# Substitutions in a nanobody against a PAD1/JAB1 superfamily metalloprotease from Nitrososphaerota

Target protease, possibly a single domain: MNILVLGGNTRELLSSHAAASEPHESCALLFGDEQEDRTVVREVYPARNADESPVSFSISPEELIRGYVKAGEMGLDVVGIFHSHPSSEAAPSGKDRQYMITNPVPWLIYSGIDGSFRAYILDGDIAEIRVC

Starting nanobody, numbered sequentially like the target: QVQLQESGGGLVQAGGSLRLSCAKSGRTSSRYNIGWFRQAPGKEREFVAAILYLGDYTNYADSVKGRFTILRDKGMNTAYLQMNSLEPEDTAVYYCAAQRNVNWEVESVDFWGQGTQVTVSS

All structures and outcomes described here were predicted computationally, and no affinity was measured.

## L52F, G55S and V102A

The first design changed the nanobody's L to F at position 52 and G to S at 55 (CDR2), and V to A at 102 (CDR3). L52 and V102 had rested against target Y68, and the G55 backbone had hydrogen-bonded to target N103. In a word, predicted binding was worse, and the starting sequence remained the incumbent. The variant could not be placed reliably, although disturbing two neighbors of Y68 at once may have contributed.

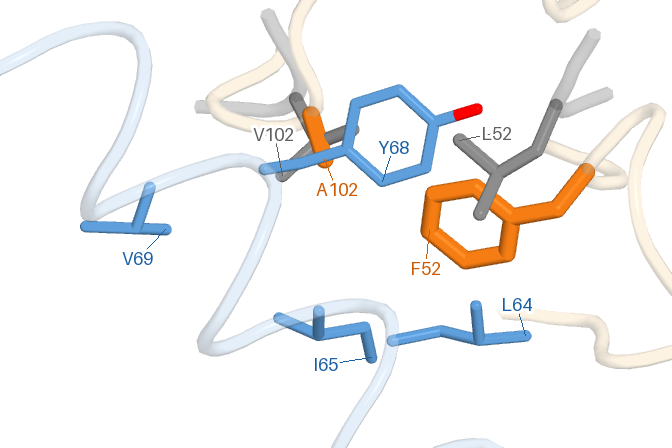
L52F and V102A near target L64, I65, Y68 and V69, with old side chains gray, new ones orange and target residues blue. Only one of the repeated predictions is pictured each time, with dashes for its possible hydrogen bonds; the description keeps to bonds found in a majority of the models.

## Y57A

Y was changed to A at position 57 in CDR2, where it had touched target P61 and L64 and hydrogen-bonded to the I59 backbone. Modelled binding moved neither up nor down, and the incumbent stayed. Alanine still reached P61 and L64, while nanobody N101 gained target G72 and nanobody L54 lost L64. The tyrosine's ring and hydrogen bond thus appeared dispensable.

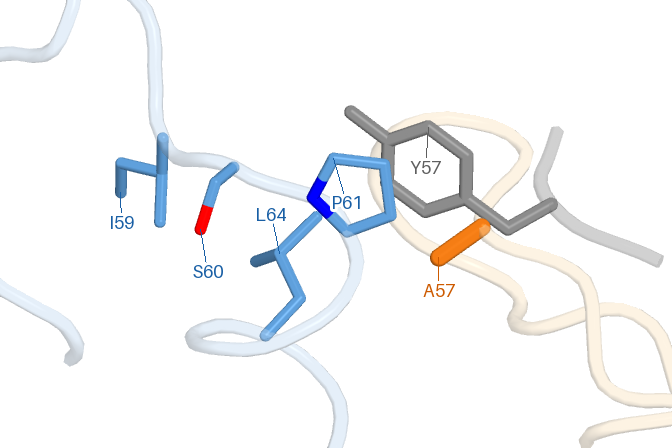
Y57A beside target I59, P61 and L64.

## Y53W, G55K and Y57F

This design changed Y to W at position 53, G to K at 55 and Y to F at 57. The original CDR2 residues had contacted target V105, N103 and the I59/P61/L64 patch, respectively. The set was predicted to destabilize binding and was dropped. No dependable binding mode emerged to show which substitution was responsible.

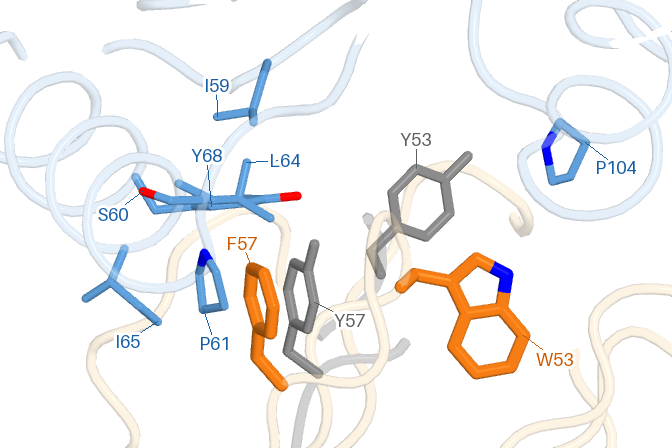
Y53W and Y57F near target P61, L64, Y68 and P104.

## R31Y, N33F and L54W

R became Y at position 31 and N became F at 33 (CDR1), and L became W at 54 (CDR2). R31 had formed a salt bridge with target E34, N33 had hydrogen-bonded to Y68, and L54 had nestled among L64, Y68, V78, I81, N103 and V105. The computed result was a probable impairment, leaving the incumbent unchanged. The complex was too uncertain to interpret, but three added aromatics may have crowded the interface.

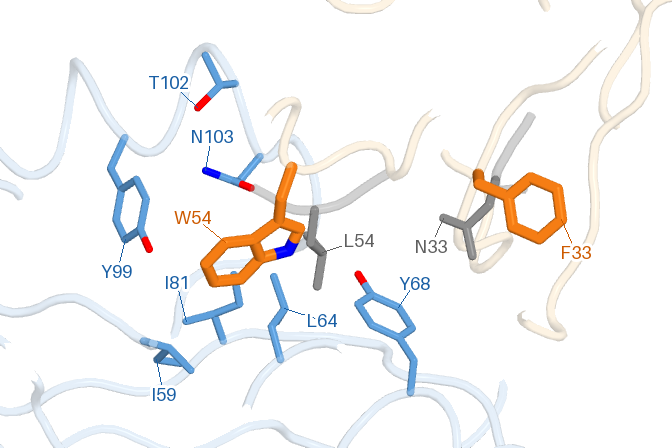
L54W and N33F near target L64, Y68, I81 and N103.

## Y53H and G55F

Y was changed to H at position 53, which had touched target V105, and G to F at 55, whose backbone had bonded to target N103. Predicted engagement of the target intensified, and this design became the incumbent. H53 lay against target Y68 and hydrogen-bonded to it. F55 kept the backbone bond and reached target I81 and Y99, covering nonpolar surface that glycine could not. Either substitution could have supplied the gain.

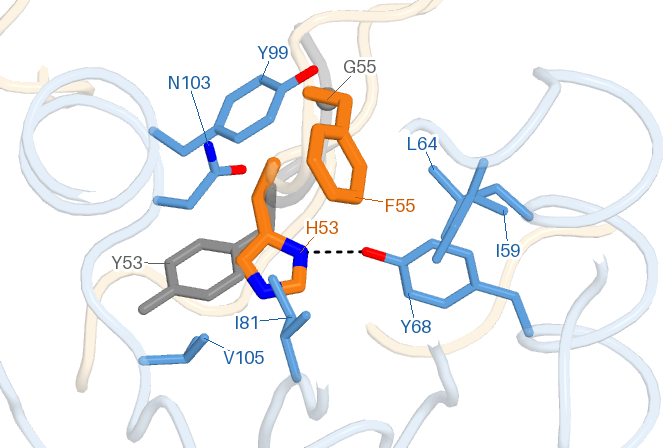
Y53H and G55F near target Y68, I81, Y99 and N103.

## L54S and N101A

L was changed to S at position 54, and N to A at 101 in CDR3. L54 had contacted target L64, I81, N103 and V105, and N101 had touched G72. The prediction was much worse, and both substitutions were discarded. No credible complex was obtained. A small polar serine probably left the hydrophobic site unfilled, though its effect was not isolated.

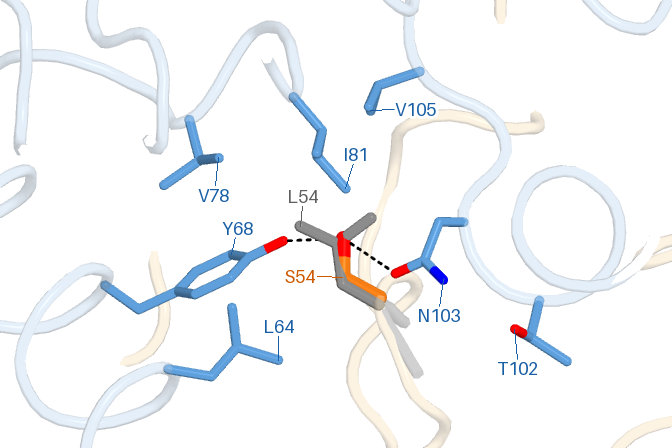
L54S among target L64, I81, N103 and V105.

## S30D, R31S and R100K

S became D at position 30 and R became S at 31 (CDR1), and R became K at 100 (CDR3). S30 had grazed target P104, while R31 and R100 had formed salt bridges with target E34 and D77, respectively. Modelled binding moved upward, and all three were carried forward.

S31 hydrogen-bonded to E34 and the target V78 backbone, K100 bridged both E34 and D77, and D30 only brushed E34. Nanobody F55 traded target Y99 for side-chain packing with L64 and N103. Plausibly, the short serine let CDR1 approach closely while lysine balanced both acids, but the contributions were not separated.

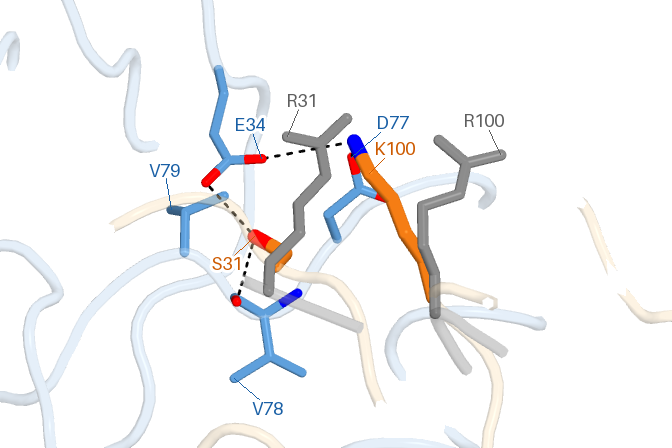
R31S and R100K beside target E34, D77 and V78.

## R27Y and S31D

In CDR1, R was changed to Y at position 27 and S to D at 31. R27 had hydrogen-bonded to the target E36 backbone, and S31 to E34 and V78. The pair was computed to be strongly destabilizing, so the incumbent stood. Y27 found no lasting partner, and D31 lost serine's bonds and put a negative charge near E34. Repulsion and the missing bonds probably outweighed new contacts elsewhere with target Y68 and N103.

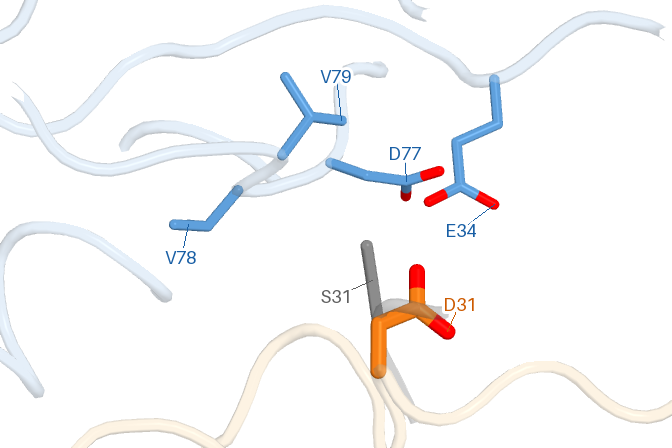
S31D beside target E34, D77 and V78.

## H53D and L54F

H was changed to D at position 53 and L to F at 54. H53 had hydrogen-bonded to target Y68 and the V78 backbone; L54 had touched L64, I81 and V105 and bonded to Y68 through its backbone. The model indicated a severe impairment, and neither was kept. D53 made only glancing contacts, while F54 occupied the hydrophobic site without the backbone bond. Nanobody D30 also came near the like-charged target E34. Lost hydrogen bonds may have cost more than the larger ring returned.

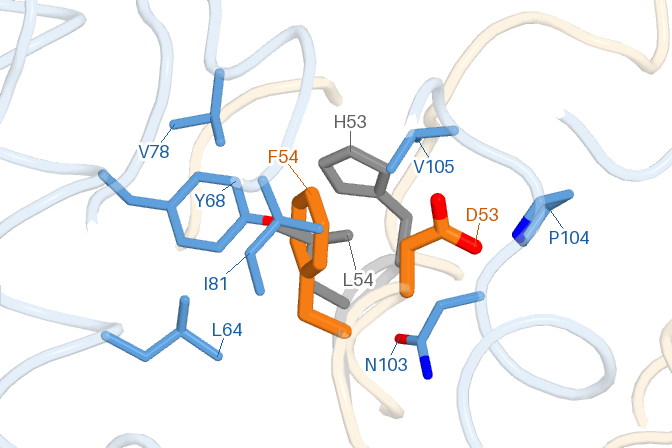
H53D and L54F near target L64, Y68, V78 and I81.

## Y57L

Y was changed to L at position 57, where it now touched target P61 and I65. Predicted engagement strengthened, making this design the incumbent. L57 contacted L64 as well as P61 and I65, although nanobody V102 lost I65. Because this substitution came alone, the gain belonged to leucine, whose shape probably fitted this nonpolar helix face better.

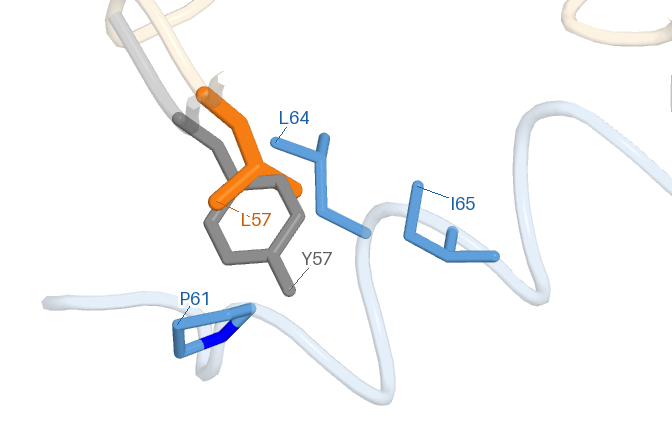
Y57L against target P61, L64 and I65.

## S29N, L54Q and F55S

S became N at position 29 (CDR1), L became Q at 54 and F became S at 55. S29 had skimmed target E34, P104 and V105, while L54 and F55 had together covered L64 and I81. Predicted binding was far worse, and the incumbent was retained. The variant's placement was unreliable; removing two adjacent hydrophobic anchors was the likeliest cause.

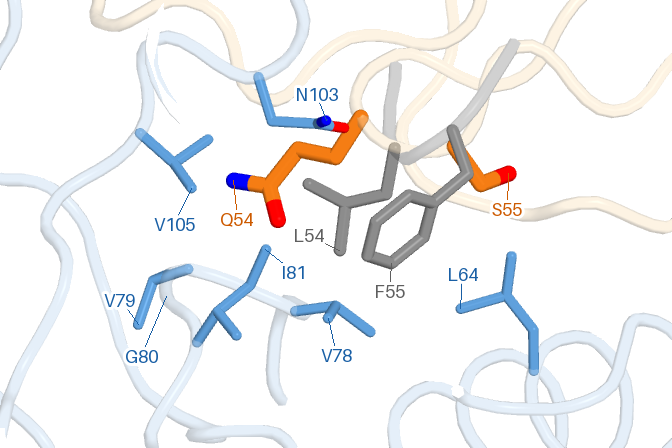
L54Q and F55S, overlaid on the earlier design's pose, near target L64, I81, N103 and V105.

## D30K and K100H

D was changed to K at position 30, which had brushed target E34, and K to H at 100, which had bridged E34 and D77. Computed binding moved downward, and the pair was dropped. K30 gained target P104, I121 and a backbone bond to E34. Mostly uncharged, H100 still touched D77 but formed neither salt bridge. That loss, with broken backbone bonds from nanobody R27 to target E36 and framework K74 to target T102, could explain the decline.

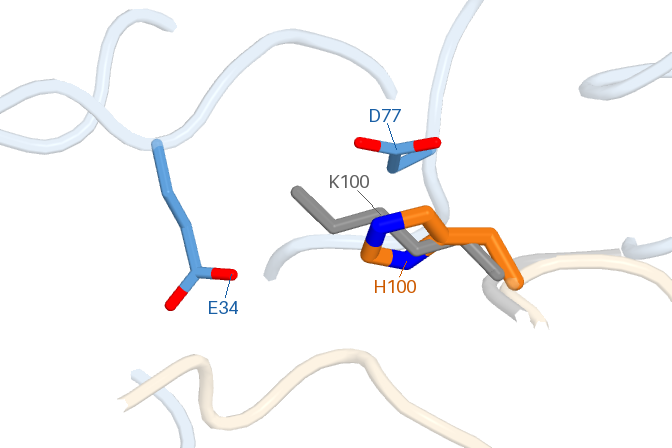
K100H beside target E34 and D77.

## S29P and L52N

S was changed to P at position 29, which had made only slight contact, and L to N at 52, which had lain against target L64 and Y68. The pair destabilized modelled binding and was not retained. P29 gained packing with target P104 and I121, but N52 reached only Y68. Nanobody R27 lost its E36 bond and H53 its packing with V78, suggesting that the loops had shifted unfavorably.

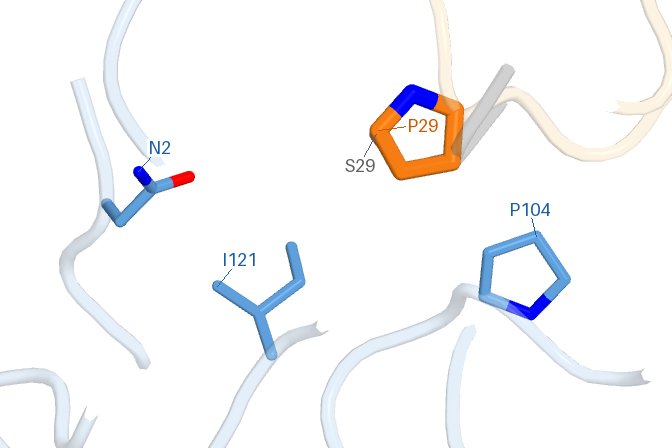
S29P near target N2, P104 and I121.

## R27K and L57I

R became K at position 27, which had bonded to the target E36 backbone, and L became I at 57, which had touched target P61, L64 and I65. The prediction was a probable impairment, so the incumbent stayed. Both new residues preserved those contacts, and only the one between nanobody L54 and target L64 disappeared. The contacts did little to explain the result.

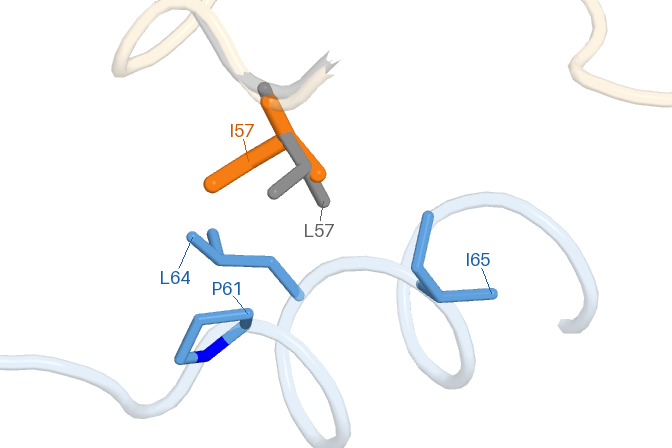
L57I against target P61, L64 and I65.

## R27H and V102M

R was changed to H at position 27 and V to M at 102; the old residues had contacted the target E36 backbone and Y68, respectively. Predicted engagement waned sharply, and both were discarded. M102 added target I65, but H27 had no persistent contact. Although nanobody S29 gained a bond to target E34, S31 lost its backbone-mediated bonds to E34 and V78. A loosened CDR1 may have outweighed the extra packing.

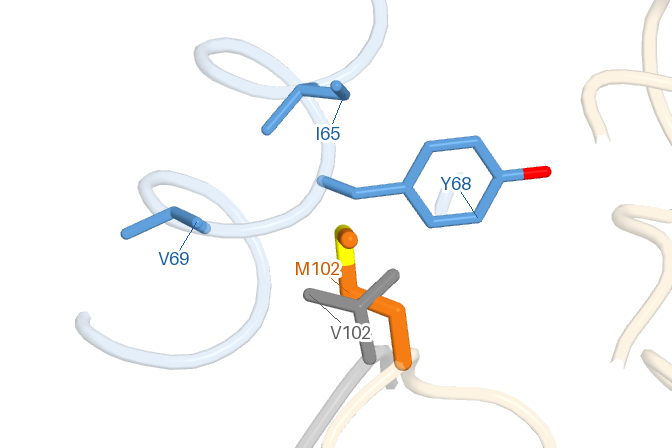
V102M near target I65, Y68 and V69.

## S29M, L54K and V102W

S became M at position 29, L became K at 54 and V became W at 102. S29 had been peripheral, L54 had touched target L64, I81 and V105, and V102 had adjoined Y68. The computed outcome was much worse, leaving the incumbent in place. No trustworthy arrangement was found. Burying lysine's charge in a hydrophobic site was a plausible, unisolated cause.

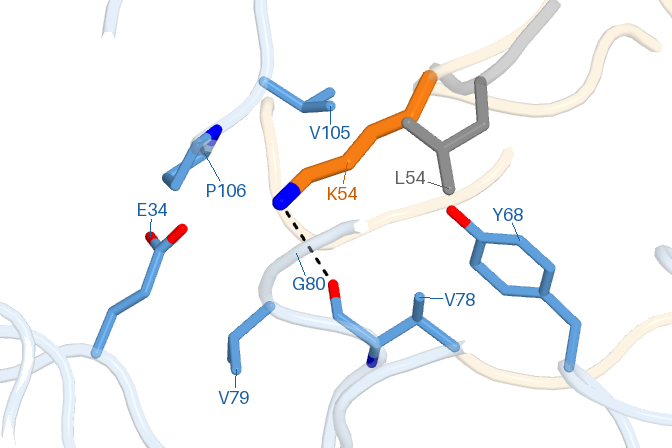
L54K near target Y68, V78 and V105.

## L52I and L57M

L was changed to I at position 52, which had contacted target L64 and Y68, and L to M at 57, which had contacted P61, L64 and I65. Modelled binding moved steeply downward, and neither was adopted. M57 kept leucine's partners, but I52 lost L64, and nanobody H53 lost its packing and hydrogen bond with target V78. Isoleucine's branching next to the backbone may have displaced CDR2, though methionine could also have contributed.

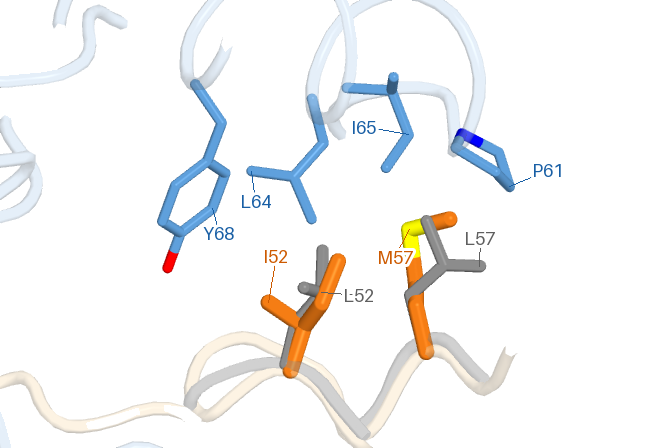
L52I and L57M against target P61, L64, I65 and Y68.

## S29D, F55E and L57W

S became D at position 29, F became E at 55 and L became W at 57. S29 had skimmed target E34, F55 had covered L64, I81 and N103, and L57 had met P61, L64 and I65. The set was predicted to be strongly destabilizing and was dropped. Its binding mode remained unresolved, but acids near E34 and on a nonpolar patch were plausible liabilities.

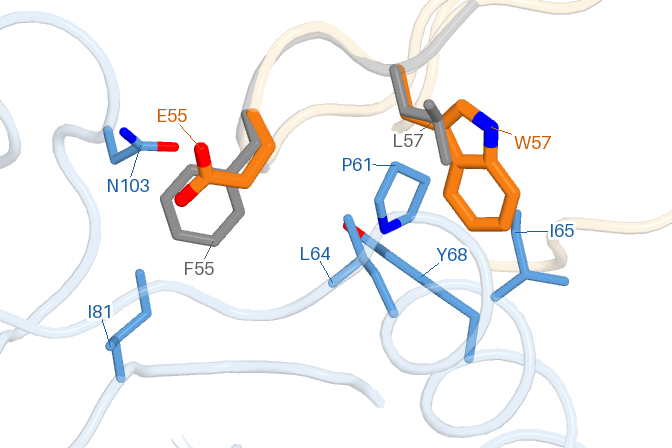
F55E and L57W, overlaid on the earlier design's pose, near target P61, L64, I81 and N103.

## Final design and predicted preferences

The best design carried S30D, R31S, Y53H, G55F, Y57L and R100K. It was predicted to bind far better than the starting nanobody, with a confidently modelled interface.

Final sequence: QVQLQESGGGLVQAGGSLRLSCAKSGRTSDSYNIGWFRQAPGKEREFVAAILHLFDLTNYADSVKGRFTILRDKGMNTAYLQMNSLEPEDTAVYYCAAQKNVNWEVESVDFWGQGTQVTVSS

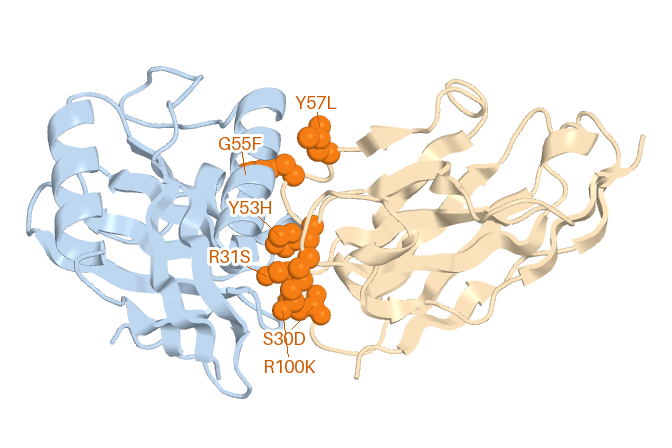
The final complex, with the target pale blue, the nanobody pale orange and side chains differing from the start as orange spheres.

The predictions favored a largely hydrophobic CDR2, with nanobody L52, L54, F55 and L57 covering target P61, L64, I65, Y68, I81 and V105, and V102 of CDR3 flanking Y68. H53 supplied a ring that could hydrogen-bond to both Y68 and the V78 backbone. Around the target's acidic E34 and D77, they favored a small hydrogen-bonding residue at nanobody position 31 and lysine at 100, supported by R27 and K74 bonding to the target backbone at E36 and T102.

Only leucine at 57 earned a gain on its own, so the other preferences were inferred from combinations. The predictions disfavored designs that replaced L54, made 52 or 55 polar, put an acid at 31 or 53, or removed the positive charge at 27 or 100. Even designs with conservative exchanges of L52 or L57 lost predicted binding, suggesting that shape mattered alongside hydrophobicity.